User: The target is the TfoX C-terminal domain-containing protein from Corallincola.

Target sequence: MPARKNSQAWDEIAALPNLGTVSAKMLLAAGIASLTELQALGAVRCFLRVEQQLLKPPSLNLLYALEGALVNTHWCTVKREMGGQLILELDAARQALKA

Starting nanobody, numbered sequentially: QVQLQESGGGLVQAGGSLTLSCAVSGLTFGIPTLGWFRQAPGKEREFVAAISWSGGITYYTDSVKGRFTISRDNAKNTVFLQMNSLKPEDTAVYYCAALRAEYDSSRGVYRFYLYWGQGTQVTVSS

The two are predicted to dock like this:
Amino acid sequence: MPARKNSQAWDEIAALPNLGTVSAKMLLAAGIASLTELQALGAVRCFLRVEQQLLKPPSLNLLYALEGALVNTHWCTVKREMGGQLILELDAARQALKA
Amino acid sequence: QVQLQESGGGLVQAGGSLTLSCAVSGLTFGIPTLGWFRQAPGKEREFVAAISWSGGITYYTDSVKGRFTISRDNAKNTVFLQMNSLKPEDTAVYYCAALRAEYDSSRGVYRFYLYWGQGTQVTVSS
Repeated sequence: MPARKNSQAWDEIAALPNLGTVSAKMLLAAGIASLTELQALGAVRCFLRVEQQLLKPPSLNLLYALEGALVNTHWCTVKREMGGQLILELDAARQALKA
Repeated sequence: QVQLQESGGGLVQAGGSLTLSCAVSGLTFGIPTLGWFRQAPGKEREFVAAISWSGGITYYTDSVKGRFTISRDNAKNTVFLQMNSLKPEDTAVYYCAALRAEYDSSRGVYRFYLYWGQGTQVTVSS
């Protein structure tokens, strides 16, 4: 659901590190409206939900940005230090969904 | 218990090639996602390559694209890393990694289980 006149919902996400209005709207459309929800789901599951909403897969940079928002770290640092582990986690999560 | 065993490391001249392999045994879960990491002396462990459980999708760090090829044999739970056009900067201990996810429905999140091998040394001389 896109942001309503109450911009508080997507404004909260858009104010997080690495995230802005574009990514916040994608997350809202995937049913993720708050930091609490982002924390509960984790970066990988949020990425997968956004992926299901798009005609094309989102960039892996979104995955790094989501993790960075959760750990208060710039997405470039996340990509360099955690990116390999996040890629493995993303692939493993896709396999678990098909089981 | 899950064990990962790397092999194929050694000393090679710059421009040369090596093939690493990693056998996964002791599995109590399905087909894992497999990957390679490396750690040079005094540096953090870094991602090299990963391959999807199906083998259809591969990922590489930028510095190895076009030179390294990851592949897997799911019947043997083995992953391979073909390393071509080796450079001295590729010198490192190479680690195999296996990762499995389980969905925790009670908490609504994934739980990730990461397993590492002991590593195999690759040394590229100039």

Reply: All structures and outcomes here are computed predictions, untested by experiment.

User: Is the nanobody's Arg100Gly variant better, worse or a tie?

Reply: Far worse, as predicted. In CDR3, Arg100 only grazes target Ala92, yet glycine leaves the binder without a reliable placement. That contact hardly explains the loss; perhaps glycine loosens the loop.

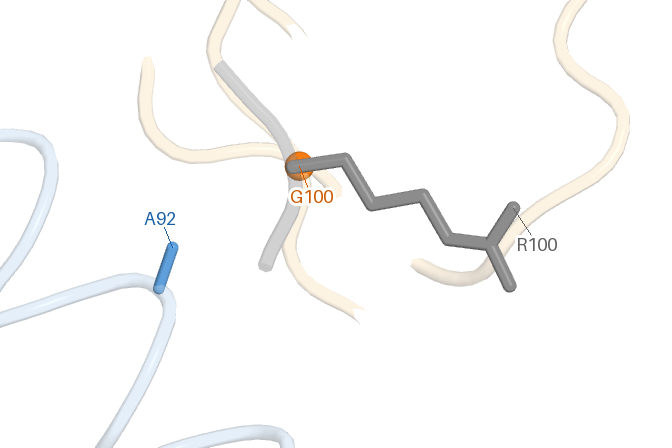
Arg100Gly near target Ala92, with the old side chain gray, the new orange and target residues blue. The close-ups each come from a single predicted structure, whose polar contacts are dashed; the text counts only contacts that most of the models share.

User: True or false: Gly108Asp weakens predicted binding.

Reply: False, predicted binding strengthens, making this the parent. The backbone of CDR3's Gly108 hydrogen-bonds to target Arg45. Aspartate instead rests against target Leu41 and Arg45 and forms salt bridges with Arg45 and Arg49, so negative charge seems to suit this patch.

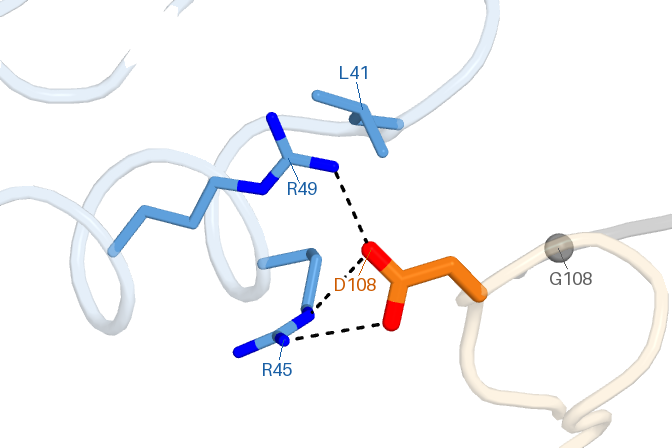
Gly108Asp with target Leu41, Arg45 and Arg49.

User: Does binding get better or worse with Tyr110Asp?

Reply: Much worse, by prediction. CDR3's Tyr110 lies against target Arg45, Leu48, Ala93 and Ala96. Aspartate yields no dependable pose, probably because a small charged group cannot cover this largely nonpolar surface.

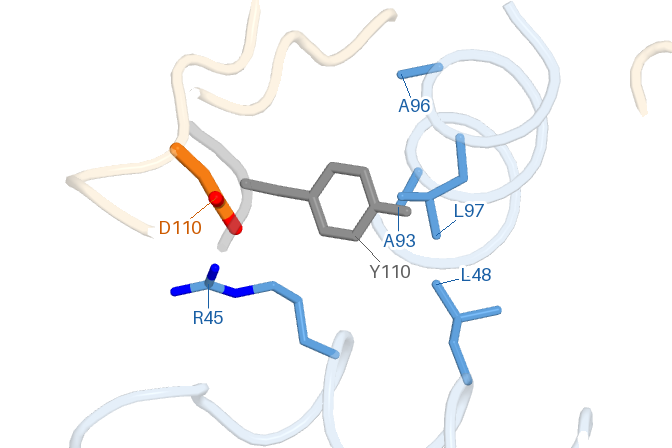
Tyr110Asp with target Arg45, Leu48, Ala93 and Ala96.

User: Is Phe112Asn predicted to improve on the parent?

Reply: Yes, and it carries forward. CDR3's Phe112 touches target Val44, Glu89 and Ala93, while asparagine keeps only Glu89. Binder Phe47 picks up target Ile87, but binder Asp108 retains only its bridge to target Arg45. These mostly reduced contacts do not explain the gain.

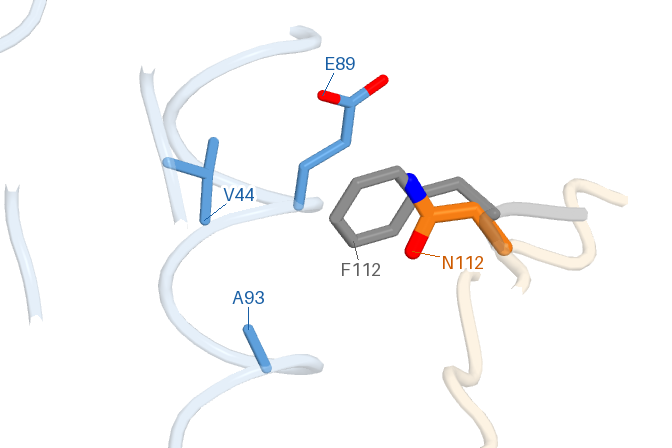
Phe112Asn with target Val44, Glu89 and Ala93.

User: Tag Asn112Tyr as better, worse or a tie.

Reply: Worse in the prediction, so asparagine stays. Both residues touch target Glu89. Elsewhere, binder Trp53 and Tyr103 lose their packing against target Asp91 and Leu97, respectively, which may outweigh new contacts with target Arg45 and Ala96.

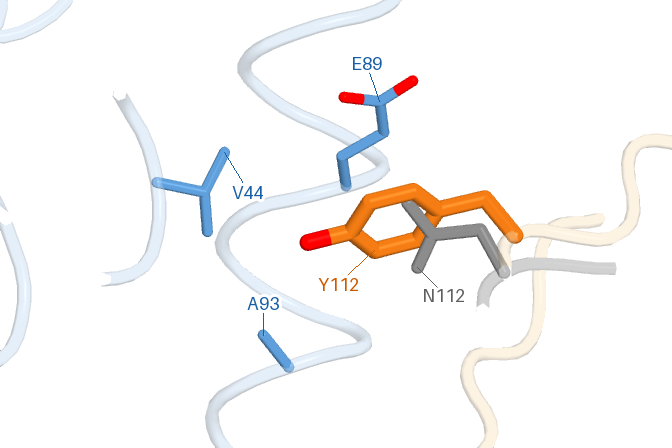
Asn112Tyr with target Val44, Glu89 and Ala93.

User: True or false: Ile31Gln makes a weaker binder.

Reply: True, it is predicted to be weaker. The backbone of CDR1's Ile31 hydrogen-bonds to target Gln95, whereas glutamine holds no lasting contact. Binder Trp53 also lets go of target Asp91, suggesting that the neighbouring loops shift.

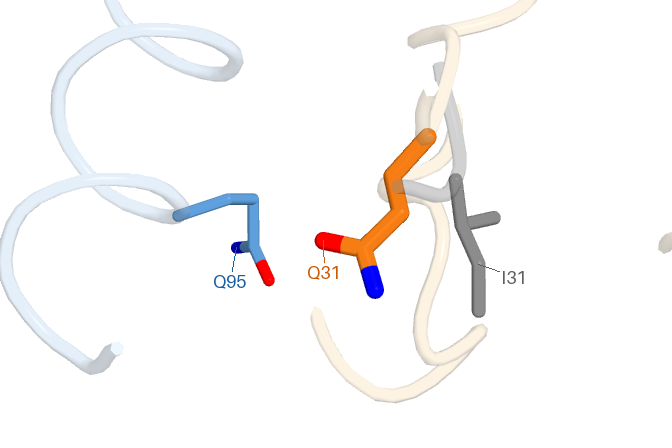
Ile31Gln with target Gln95.

User: Which way does binding go with Asp108Thr?

Reply: It is expected to get far worse. The binder's salt bridge to target Arg45 disappears, and neutral threonine only brushes that residue. This supports charge as the reason aspartate helps.

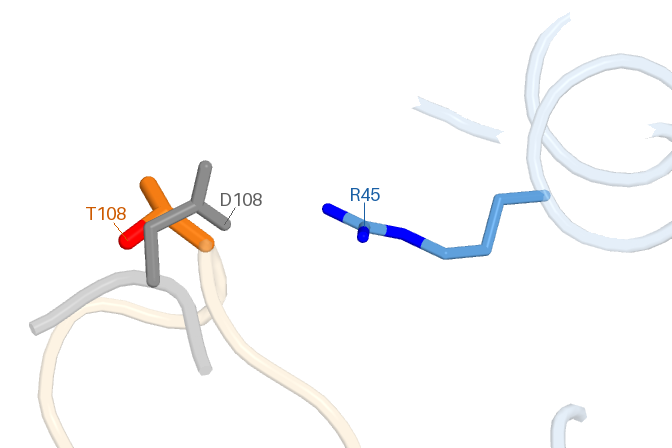
Asp108Thr with target Arg45.

User: Is Leu99Arg a predicted improvement?

Reply: No, a large setback. CDR3's Leu99 sits against target Leu88 and Glu89, and with arginine no convincing pose emerges. Despite the nearby acid, this spot probably needs compact, nonpolar packing.

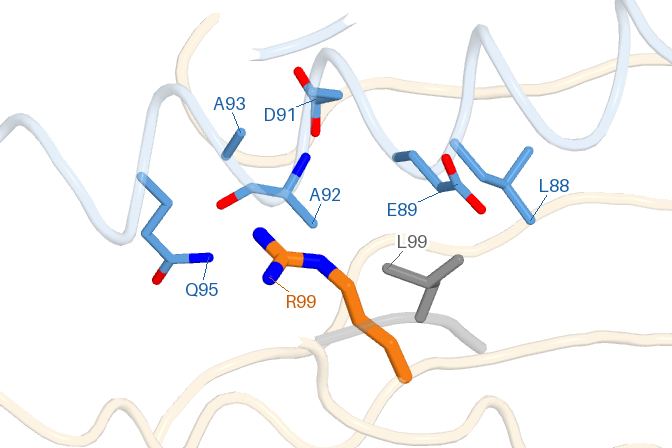
Leu99Arg laid onto the parent's pose, with target Leu88, Glu89 and nearby residues.

User: Better, worse or a tie: Ile31Gln + Gly55Thr + Tyr110Phe + Asn112Tyr?

Reply: Better, as modelled, and this becomes the parent. Binder Gln31 keeps the backbone bond to target Gln95 and also packs against it, while CDR2 position 55 makes no stable contact before or after. Binder Phe110 adds target Leu48 and Leu97 to Arg45 and Ala93, and binder Tyr112 reaches target Val44 as well as Glu89. Binder Pro32 and Thr33 gain hydrogen bonds to target Gln95.

Broader nonpolar packing and the added bonds may both contribute, but no single swap can take the credit. Ile31Gln and Asn112Tyr each hurt alone, so their effects appear to depend on context.

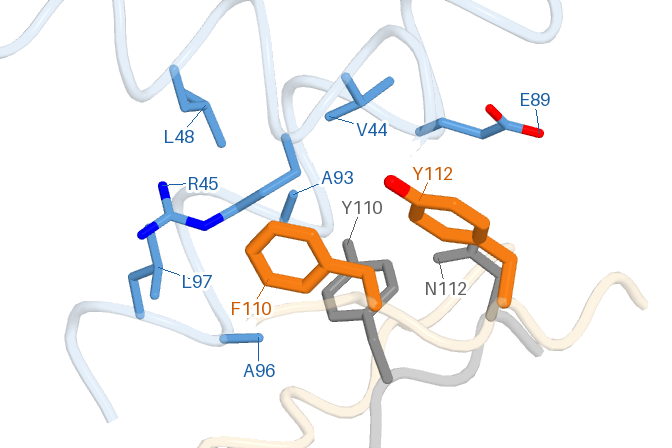
Tyr110Phe + Asn112Tyr with target Val44, Arg45, Leu48, Glu89, Ala93 and Leu97.

User: True or false: Ser52Ile weakens binding.

Reply: True, according to the prediction. CDR2's Ser52 hydrogen-bonds to target Asp91 and Gln95, while isoleucine, lacking a hydroxyl, merely leans on Asp91. Binder Pro32 and Ser54 also lose backbone bonds to target Gln95, so the bulkier group seems to disrupt a polar network.

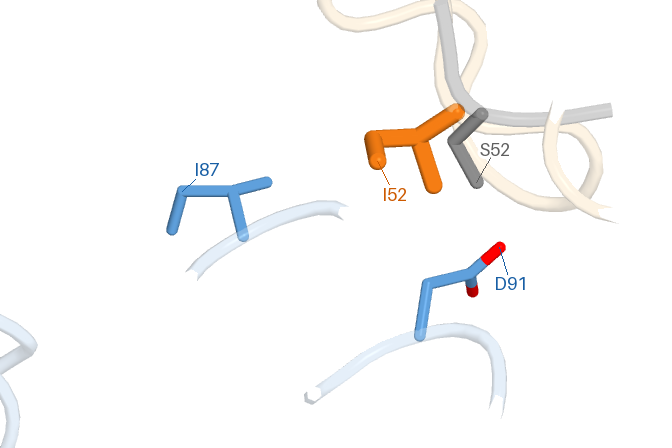
Ser52Ile with target Ile87 and Asp91, the parent laid onto the new pose.

User: What happens to predicted binding with Tyr59Asp?

Reply: It gets far worse, as computed. CDR2's Tyr59 packs against target Ile87 and Asp91 and hydrogen-bonds to the latter. Aspartate scarcely reaches Ile87 and may be repelled by Asp91. Binder Gln31 and Pro32 lose their hold on target Gln95 too.

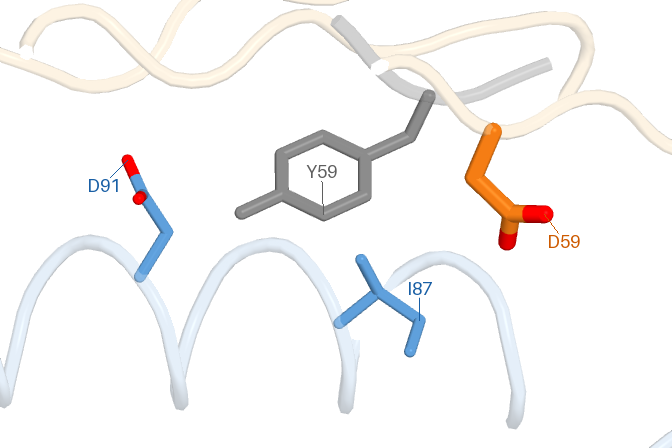
Tyr59Asp with target Ile87 and Asp91.

User: Is Phe110Asp expected to beat the parent?

Reply: No, it falls far behind. Aspartate forms a salt bridge with target Arg45 but gives up the ring's packing against target Arg45, Leu48, Ala93 and Leu97. As in the Tyr110Asp step, charge appears a poor substitute for an aromatic surface.

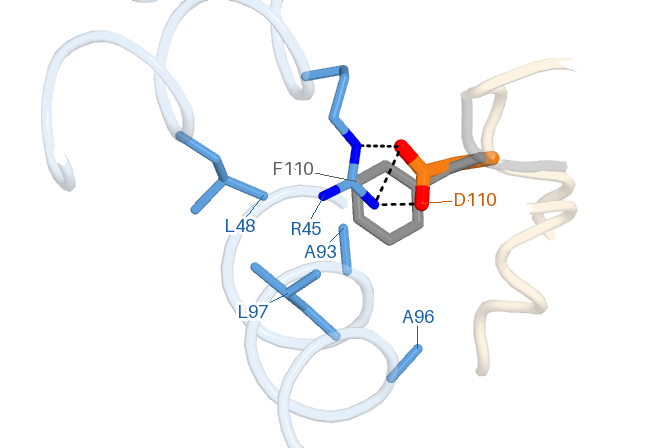
Phe110Asp with target Arg45, Leu48, Ala93 and Leu97.

User: Is Pro32Ile better, worse or a tie?

Reply: A predicted tie, so proline stays. Either CDR1 residue bonds to target Gln95 through its backbone, which may explain the tolerance. Binder Gln31 loses its bond to that glutamine, and binder Ala50 its contact with target Leu88, at little apparent cost.

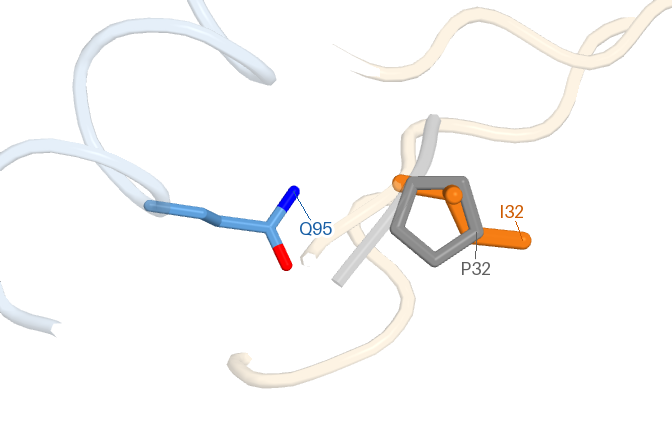
Pro32Ile with target Gln95.

User: True or false: Pro32Ala + Thr33Asn + Asp108Gly + Tyr112Phe weakens binding.

Reply: True, predicted binding drops sharply. In CDR1, Ala32 loses the backbone bond to target Gln95, while Asn33 trades hydrogen bonds with target Asp91 and Ala92 for one to the backbone of target Leu88. Binder Gly108 forfeits the bridges to target Arg45 and Arg49, though binder Phe112 adds target Ala93. The lost charge is a plausible cause, given Asp108Thr, but this step cannot separate the swaps.

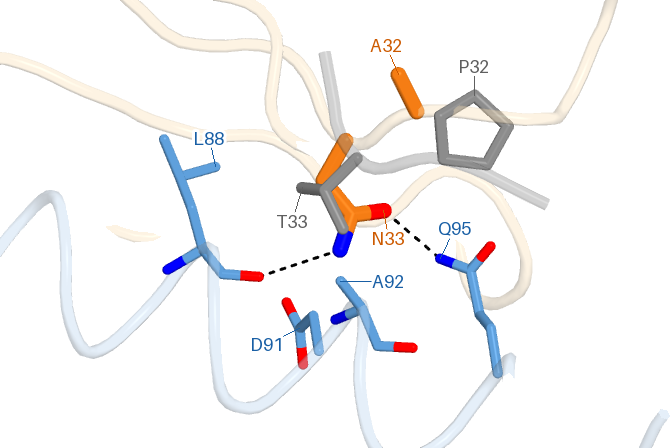
Pro32Ala + Thr33Asn with target Leu88, Asp91, Ala92 and Gln95.

User: Does binding improve or worsen with Tyr112Arg?

Reply: It is predicted to worsen greatly. Arginine gains a salt bridge with target Glu89 but loses tyrosine's contact with target Val44. Asparagine also lacks that contact and does well in an earlier parent, so the contacts alone do not explain the drop.

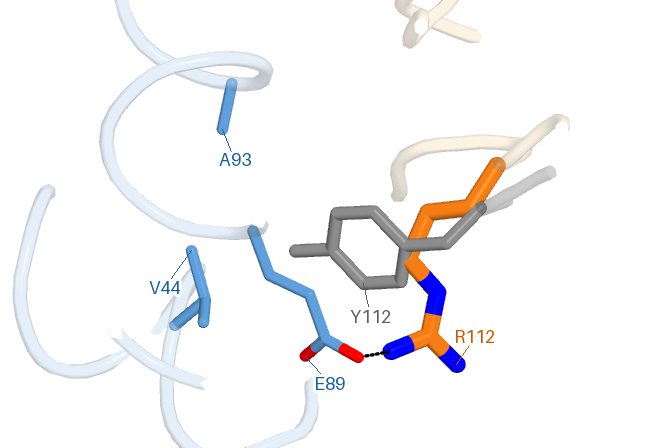
Tyr112Arg with target Val44, Glu89 and Ala93.

User: Is Thr33Met predicted to improve on the parent?

Reply: No, it is a setback. Methionine still rests against target Leu88 and Asp91, but loses threonine's hydrogen bonds to target Asp91, Gln95 and the Ala92 backbone. A small side chain with a hydroxyl probably fits these partners better.

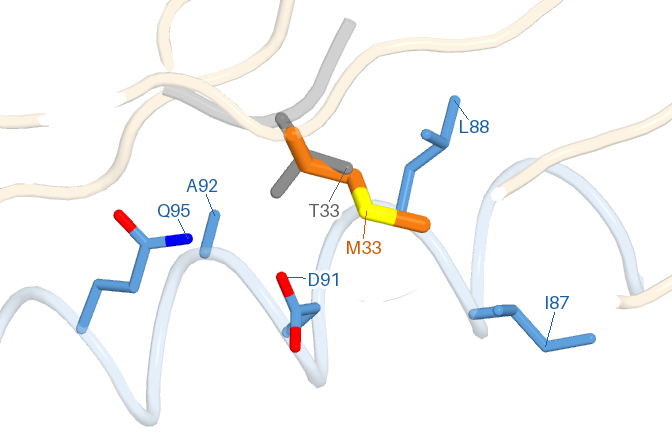
Thr33Met with target Leu88, Asp91, Ala92 and Gln95.

User: Which design is best overall, and what does this target want?

Reply: The best carries Ile31Gln + Gly55Thr + Gly108Asp + Tyr110Phe + Phe112Tyr relative to the start. It is predicted to be far better, with a confidently modelled interface on the target's helices.

Final sequence: QVQLQESGGGLVQAGGSLTLSCAVSGLTFGQPTLGWFRQAPGKEREFVAAISWSTGITYYTDSVKGRFTISRDNAKNTVFLQMNSLKPEDTAVYYCAALRAEYDSSRDVFRYYLYWGQGTQVTVSS

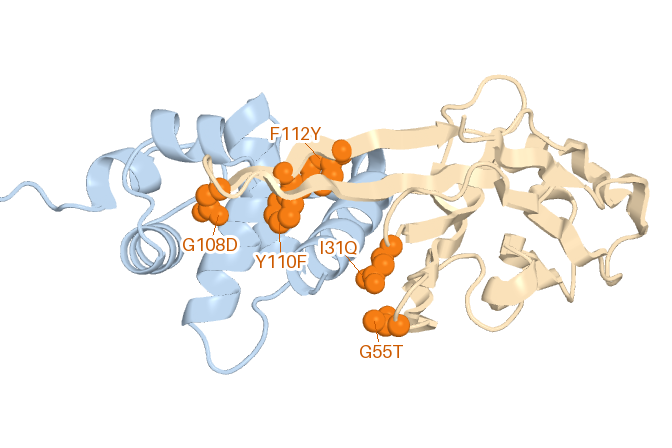
The final complex, target pale blue and binder pale orange, with side chains that differ from the start as orange spheres.

In CDR3, the predictions favor aspartate at 108 facing target Arg45 and Arg49, an aromatic ring at 110 over target Leu48, Ala93 and Leu97, and leucine at 99 against target Leu88, which framework Phe37 and Phe47 also cover. Around target Asp91 and Gln95, they favor the binder's hydroxyl-bearing Thr33, Ser52 and Tyr59, supported by backbone bonds from CDR1 and CDR2. The preferred residues at binder positions 31 and 112 depend on the accompanying swaps.

They disfavor glycine at binder position 100, arginine at 99 or 112, aspartate at 59 or 110, larger nonpolar side chains at 33 or 52, and removing the charge at 108. A new salt bridge alone does not ensure better predicted binding, especially where it replaces aromatic packing.